Target, a GNAT family N-acetyltransferase from Thermomonosporaceae: MGDDQRSWTGPGGLRVTAVRLTGAHRVWAEFAGVRGESALLATRDGAFVGRGYYPSVAELGEVIDLAELRMR

Starting nanobody: QVQLQESGGGLVQPGGSLRLSCAASGFTFSSHSMYWVRQAPEKGLEWVSTISPSGSETYYKESVKGRFTVSRDNAKNTLYLQMNSLKPEDAAQYYCATAYISPSGELTDYRGQGTQVTVSS

This is the structural model for those sequences.
């Protein structure tokens, strides 16, 4: 069965998912300048927030309000 | 159905300029990040630039920073790439592209048919 992924949700359809950078995720993360084994993917109703993929919570926090996220 | 149609390619001399356009339809253009990618003969697909849905954030491959400018007009559903100071290594088929994450978590992507940029001395 697929990866064990952690995700968080926020207002306005916001979702942050810790994804492994394999397959299509790797390609699109590289488009966002993100390399490594994993990244944080931020979407709002499926559309990428900012550059979409972020290498750290710190960089993600520059784009969204982390205090509004809830663990799934 | 999603359609992305690139235009504006052509032949230029080194140091020249071109402006590419990408007409989008079939989705809510203003809610998607948009991408320029390119492919030269016998090479893989290479990222060039990204622009956020509102146009407020732009990102560039290092080798094109300062020479290329990505922009969008959400009222016209059009993405642009202004290419200045063109070099032979910029010659490629240029595509506009976008991606979306479905409710099931699946990444779906779209890409146009491309427009050719040729740089010759």
């Amino acid at each position: 069965m697929g990866d064990d992924q952690r995700s968080w949700t926020g207002p306005g359809g916001l979702r942050v998912t810790a994804v492994r950078l394999t397959g299509a995720h790797r390609v699109w993360a590289e488009f966002a300048g993100v390399r490594g084994e994993s990244a944080l993917l931020a979407t709002r109703d499926g559309a990428f927030v900012g550059r979409g993929y972020y290498p750290s919570v710190a960089e993600l926090g520059e784009v969204i309000d982390l205090a509004e996220l809830r663990m799934r | 159905q999603v359609q992305l149609q690139e235009s504006g390619g052509g032949l230029v001399q080194p140091g020249g300029s071109l402006r590419l356009s990408c007409a989008a339809s079939g989705f809510t253009f203003s809610s998607h990040s948009m991408y320029w990618v390119r492919q030269a003969p016998e090479k893989g697909l290479e990222w060039v630039s990204t622009i956020s849905p509102s146009g407020s954030e732009t990102y560039y491959k290092e080798s094109v920073k300062g020479r290329f400018t990505v922009s969008r007009d959400n009222a016209k559903n059009t993405l642009y790439l202004q290419m200045n100071s063109l070099k032979p290594e910029d010659a490629a088929q240029y595509y506009c592209a976008t991606a979306y994450i479905s409710p099931s978590g699946e990444l779906t992507d779209y890409r146009g048919q491309g427009t050719q940029v040729t740089v010759s001395s």

The site combined a helical stretch of the target (A24, H25, W28, F31), strand residues L41 and T43, and a loop spanning D45 to Y53. Target W28 and F48 formed an aromatic patch that met the binder's CDR1 and CDR3, while framework residues V37 and W47 rested against target F31. Numbering is sequential along each chain and follows no antibody scheme.

All structures and outcomes described here were computed, and none was measured.

## Variant 1: A99→Q

Benchmarked against the parent, initially the starting nanobody, A99→Q ranked far lower for predicted binding. This CDR3 alanine had nestled against target W28 and F48. The variant could not be placed reliably, perhaps because glutamine was too long and polar for that space.

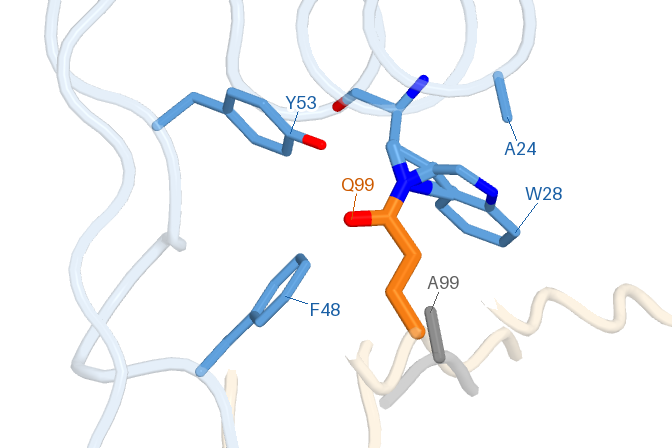
A99→Q, with the old side chain gray, the new one orange, and target A24, W28, F48 and Y53 blue. In every panel, a dashed line is a polar contact in that particular model; the text follows the consensus of the predictions, so the two can differ.

## Variant 2: A99→G

Given A99→G, the variant was expected to fall short of the parent in binding. Glycine removed the methyl group that touched target W28 and F48, and no dependable binding geometry emerged. Lost packing or a more flexible backbone could have been responsible.

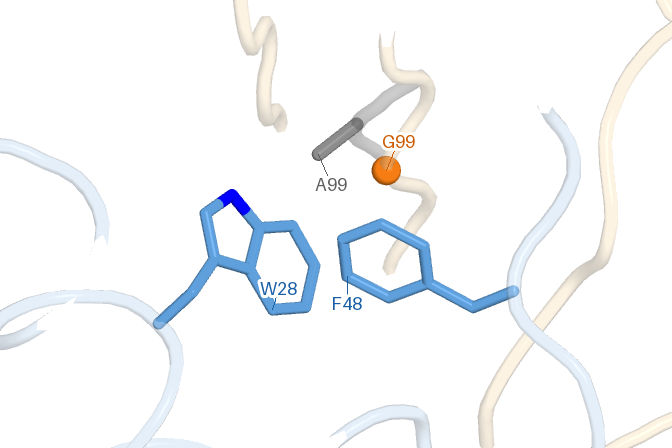
A99→G beside target W28 and F48.

## Variant 3: L107→K

The L107→K variant was predicted to bind far less tightly than the parent. Binder L107, in CDR3, had lain against target A24, H25 and W28. The new contacts were uncertain, but burying lysine's charge on this largely nonpolar surface was probably costly.

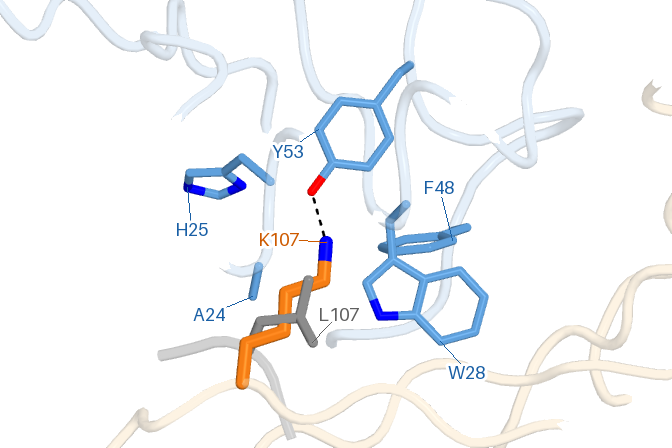
L107→K with target A24, H25, W28, F48 and Y53.

## Variant 4: A99→F

For A99→F, computed binding was far weaker than the parent's. An aromatic ring might seem a natural partner for target W28 and F48, yet modelling found no convincing complex. Alanine already reached both residues, so there was probably no room for a ring.

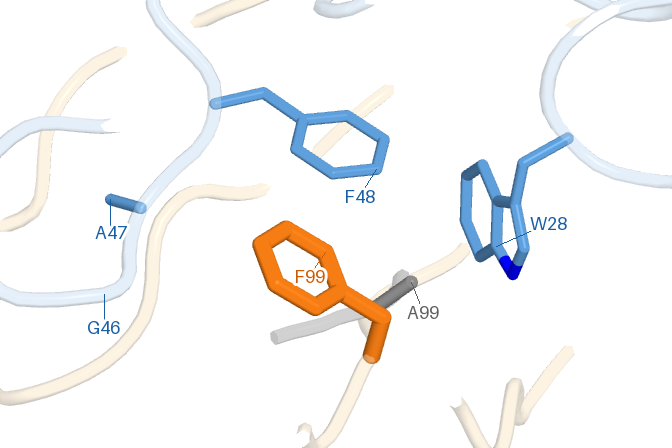
A99→F near target W28, G46, A47 and F48.

## Variant 5: Y100→L

Compared with the parent, Y100→L ranked far lower for predicted binding. The CDR3 tyrosine had leaned on target G46, and the variant's placement was unresolved. A flat ring can cover the backbone that glycine leaves exposed, which branched leucine may do poorly. The tyrosine may also have supported the shape of CDR3.

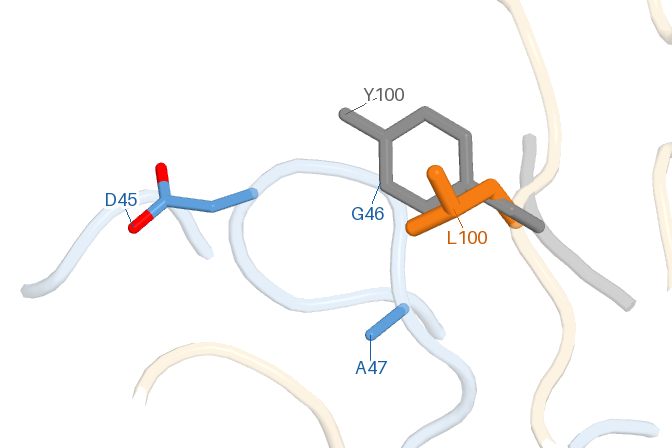
Y100→L alongside target D45, G46 and A47.

## Variant 6: A99→L

With A99→L, the nanobody was expected to bind much more weakly than the parent. Leucine kept the position facing target W28 and F48 nonpolar, but gave no trustworthy structure. This again suggested a limit on size.

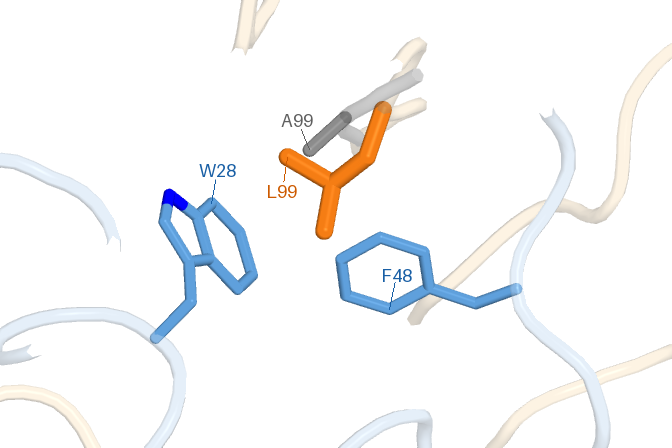
A99→L next to target W28 and F48.

## Variant 7: L107→M

The L107→M variant was predicted to bind about as well as the parent. Methionine retained contact with target A24 and W28 but lost H25. A flexible hydrophobic chain apparently served in leucine's place without adding anything, and the parent kept L107.

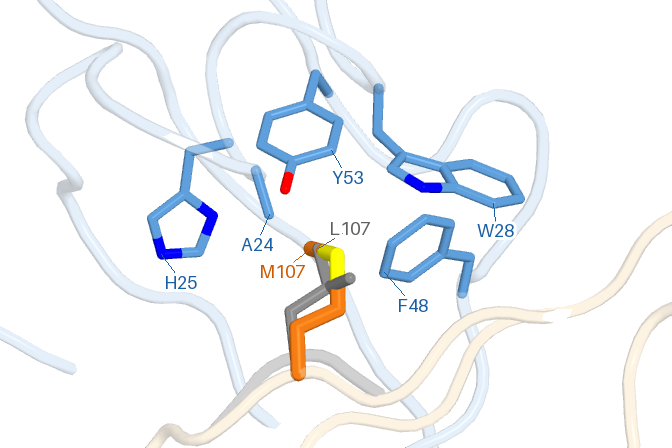
L107→M among target A24, H25, W28, F48 and Y53.

## Variant 8: S31→Y

Modelled binding of S31→Y was on par with the parent's. At this CDR1 position, serine and tyrosine alike only grazed target A47. The larger side chain seemed to find no useful extra surface, and it was not carried forward.

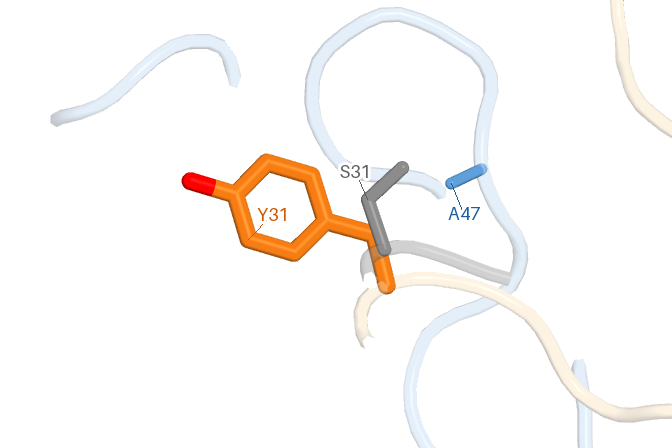
S31→Y beside target A47.

## Variant 9: A99→Y

Set against the parent, A99→Y ranked far lower for predicted binding. No reliable arrangement replaced alanine's fit against target W28 and F48. Like phenylalanine, tyrosine probably overfilled the space.

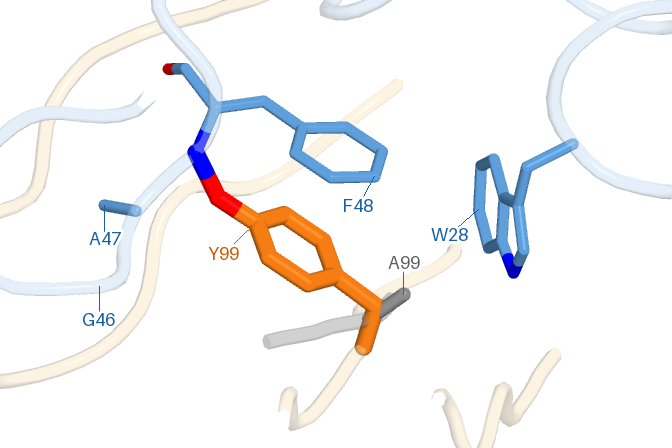
A99→Y with target W28, G46, A47 and F48.

## Variant 10: L107→Q

Given L107→Q, binding was expected to fall below the parent's. Whether glutamine could keep leucine's contacts with target A24, H25 and W28 was unclear, as the complex was poorly defined. Since similarly sized methionine had been tolerated, polarity was the likelier problem.

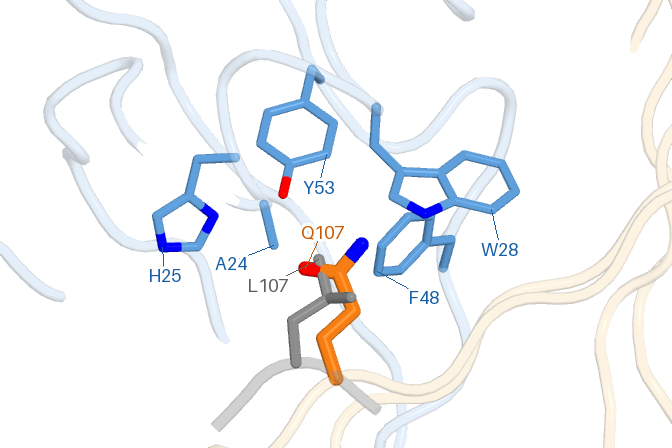
L107→Q near target A24, H25, W28, F48 and Y53.

## Variant 11: I101→N

The I101→N variant was predicted to bind less tightly than the parent. In CDR3, I101 had touched target L41, T43 and F48 and made a backbone-to-backbone hydrogen bond with G46. Asparagine preserved that bond and the L41 contact but lost T43 and F48. Binder L107 now reached target F48, apparently too little to replace isoleucine's nonpolar packing.

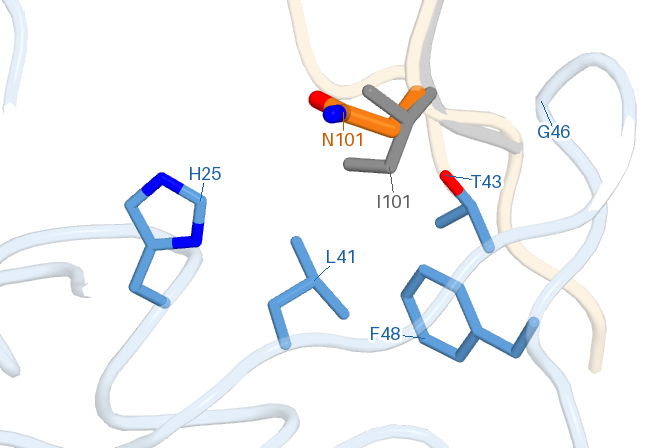
I101→N with target H25, L41, T43, G46 and F48.

## Variant 12: S31→N

For S31→N, computed binding roughly matched the parent's. Asparagine merely brushed target A47, as serine had, consistent with a position on the rim of the interface. The starting nanobody remained the parent.

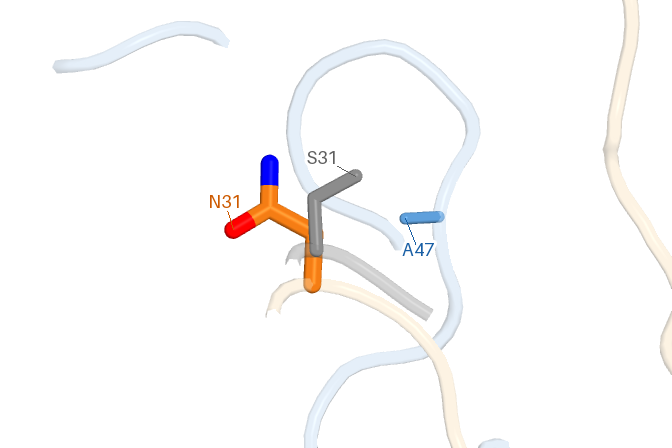
S31→N next to target A47.

## Variant 13: L107→F

Benchmarked against the parent, L107→F ranked higher for predicted binding. Phenylalanine kept the contacts with target A24, H25 and W28 and extended to F48, plausibly filling the aromatic patch more completely.

Contacts shifted elsewhere too. Binder Y35 now met target R51 and hydrogen-bonded to its backbone, while binder W47 exchanged packing against target F31 for a hydrogen bond between their backbones. Binder V37 lost target F31, and binder I101 lost target T43. This variant became the parent.

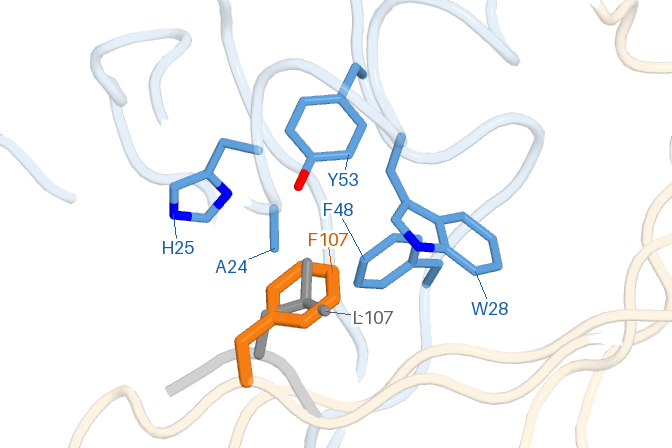
L107→F among target A24, H25, W28, F48 and Y53.

## Variant 14: D109→L

With D109→L, the variant was expected to fall far short of its new parent in binding. Binder D109, in CDR3, had both touched and hydrogen-bonded to target W28. The variant had no credible placement, possibly because leucine's side chain cannot accept a hydrogen bond from the indole NH.

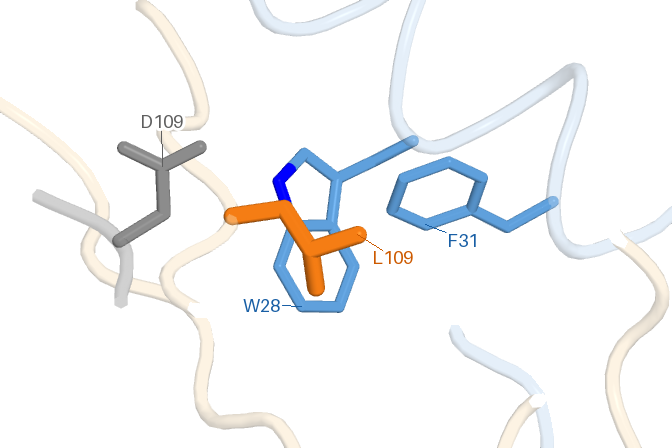
D109→L laid onto the parent's pose, with target W28 and F31.

## Variant 15: Y35→R

The Y35→R variant was predicted to bind far less tightly than the parent. This CDR1 tyrosine had contacted target W28, F48 and R51 and hydrogen-bonded to the R51 backbone. Modelling did not settle on a complex. A positive charge was plausibly unwelcome against the nonpolar patch and close to the target's own arginine.

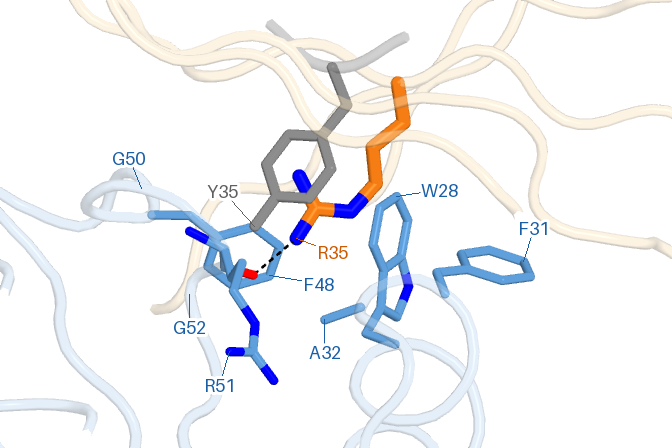
Y35→R with target W28, F31, A32, F48, G50, R51 and G52.

## Variant 16: D109→V

Modelled binding of D109→V was far weaker than the parent's. The variant's orientation on the target was uncertain. Valine, like leucine, could not reproduce aspartate's hydrogen bond to target W28, suggesting that hydrophobic contact alone was insufficient here.

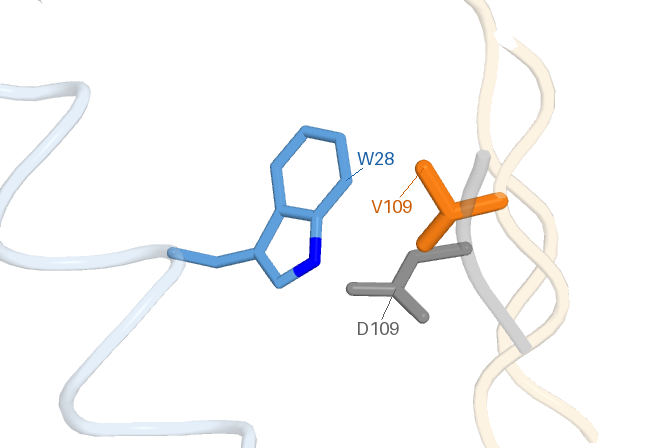
D109→V beside target W28.

## Variant 17: Y35→I

Compared with the parent, Y35→I ranked far higher for predicted binding. Isoleucine stayed against target W28 and F48 but gave up both the packing and the hydrogen bond with R51. Meanwhile, binder W47 gained contact with target G50, and binder Y59 with target V49. The compact nonpolar side chain may have let the target loop settle closer. This variant, carrying I35 and F107, became the parent.

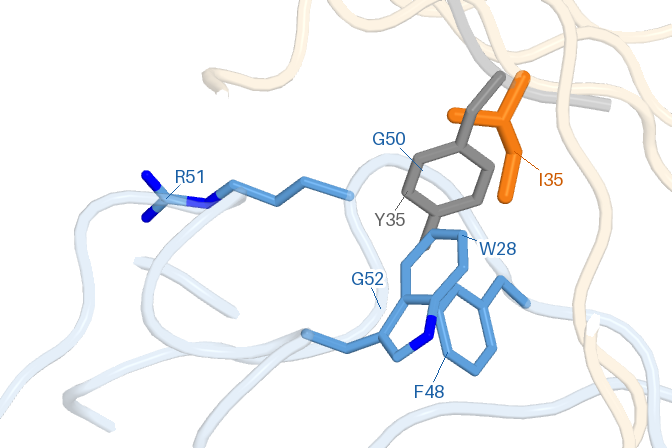
Y35→I near target W28, F48, G50, R51 and G52.

## Variant 18: F107→Y

Given F107→Y, binding was expected to fall far below the parent's. Tyrosine still touched target A24 and W28 and added a hydrogen bond to W28, but lost H25 and F48. Binder Y59 also parted from target V49. Accommodating the hydroxyl probably displaced the ring, at a cost the new bond did not repay.

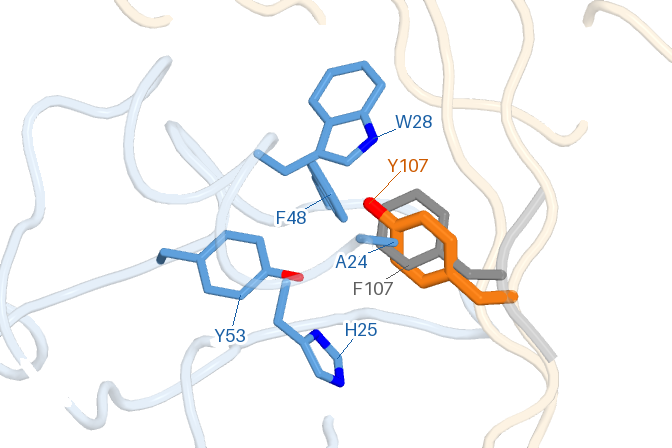
F107→Y with target A24, H25, W28, F48 and Y53.

## What the predictions favored

The best design combined Y35→I and L107→F. It had a confidently modelled interface and ranked far above the start for predicted binding.

Final sequence: QVQLQESGGGLVQPGGSLRLSCAASGFTFSSHSMIWVRQAPEKGLEWVSTISPSGSETYYKESVKGRFTVSRDNAKNTLYLQMNSLKPEDAAQYYCATAYISPSGEFTDYRGQGTQVTVSS

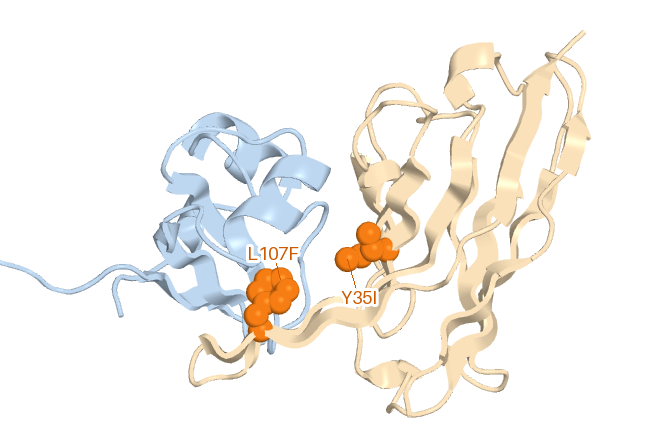
The final complex, with the target pale blue, the binder pale orange, and the substituted side chains I35 and F107 as orange spheres.

The predictions favored closely fitted nonpolar side chains around target W28 and F48: compact isoleucine at binder position 35, tiny alanine at 99 and phenylalanine at 107. Beside them, D109 supplied a hydrogen bond to target W28, aromatic Y100 covered target G46, and hydrophobic I101 met target L41. In the final model, binder S33, W47, T50 and Y59 also engaged the target loop from F48 to R51, though none was varied. Binder position 31 was indifferent to the substitutions tried.

The changes to avoid, by these predictions, were enlarging or removing the side chain at 99, putting arginine at 35, adding polarity at 101 or 107, and replacing Y100 or D109 with an aliphatic residue. At 35 and 107, a snug hydrophobic fit appeared to matter more than an extra hydrogen bond.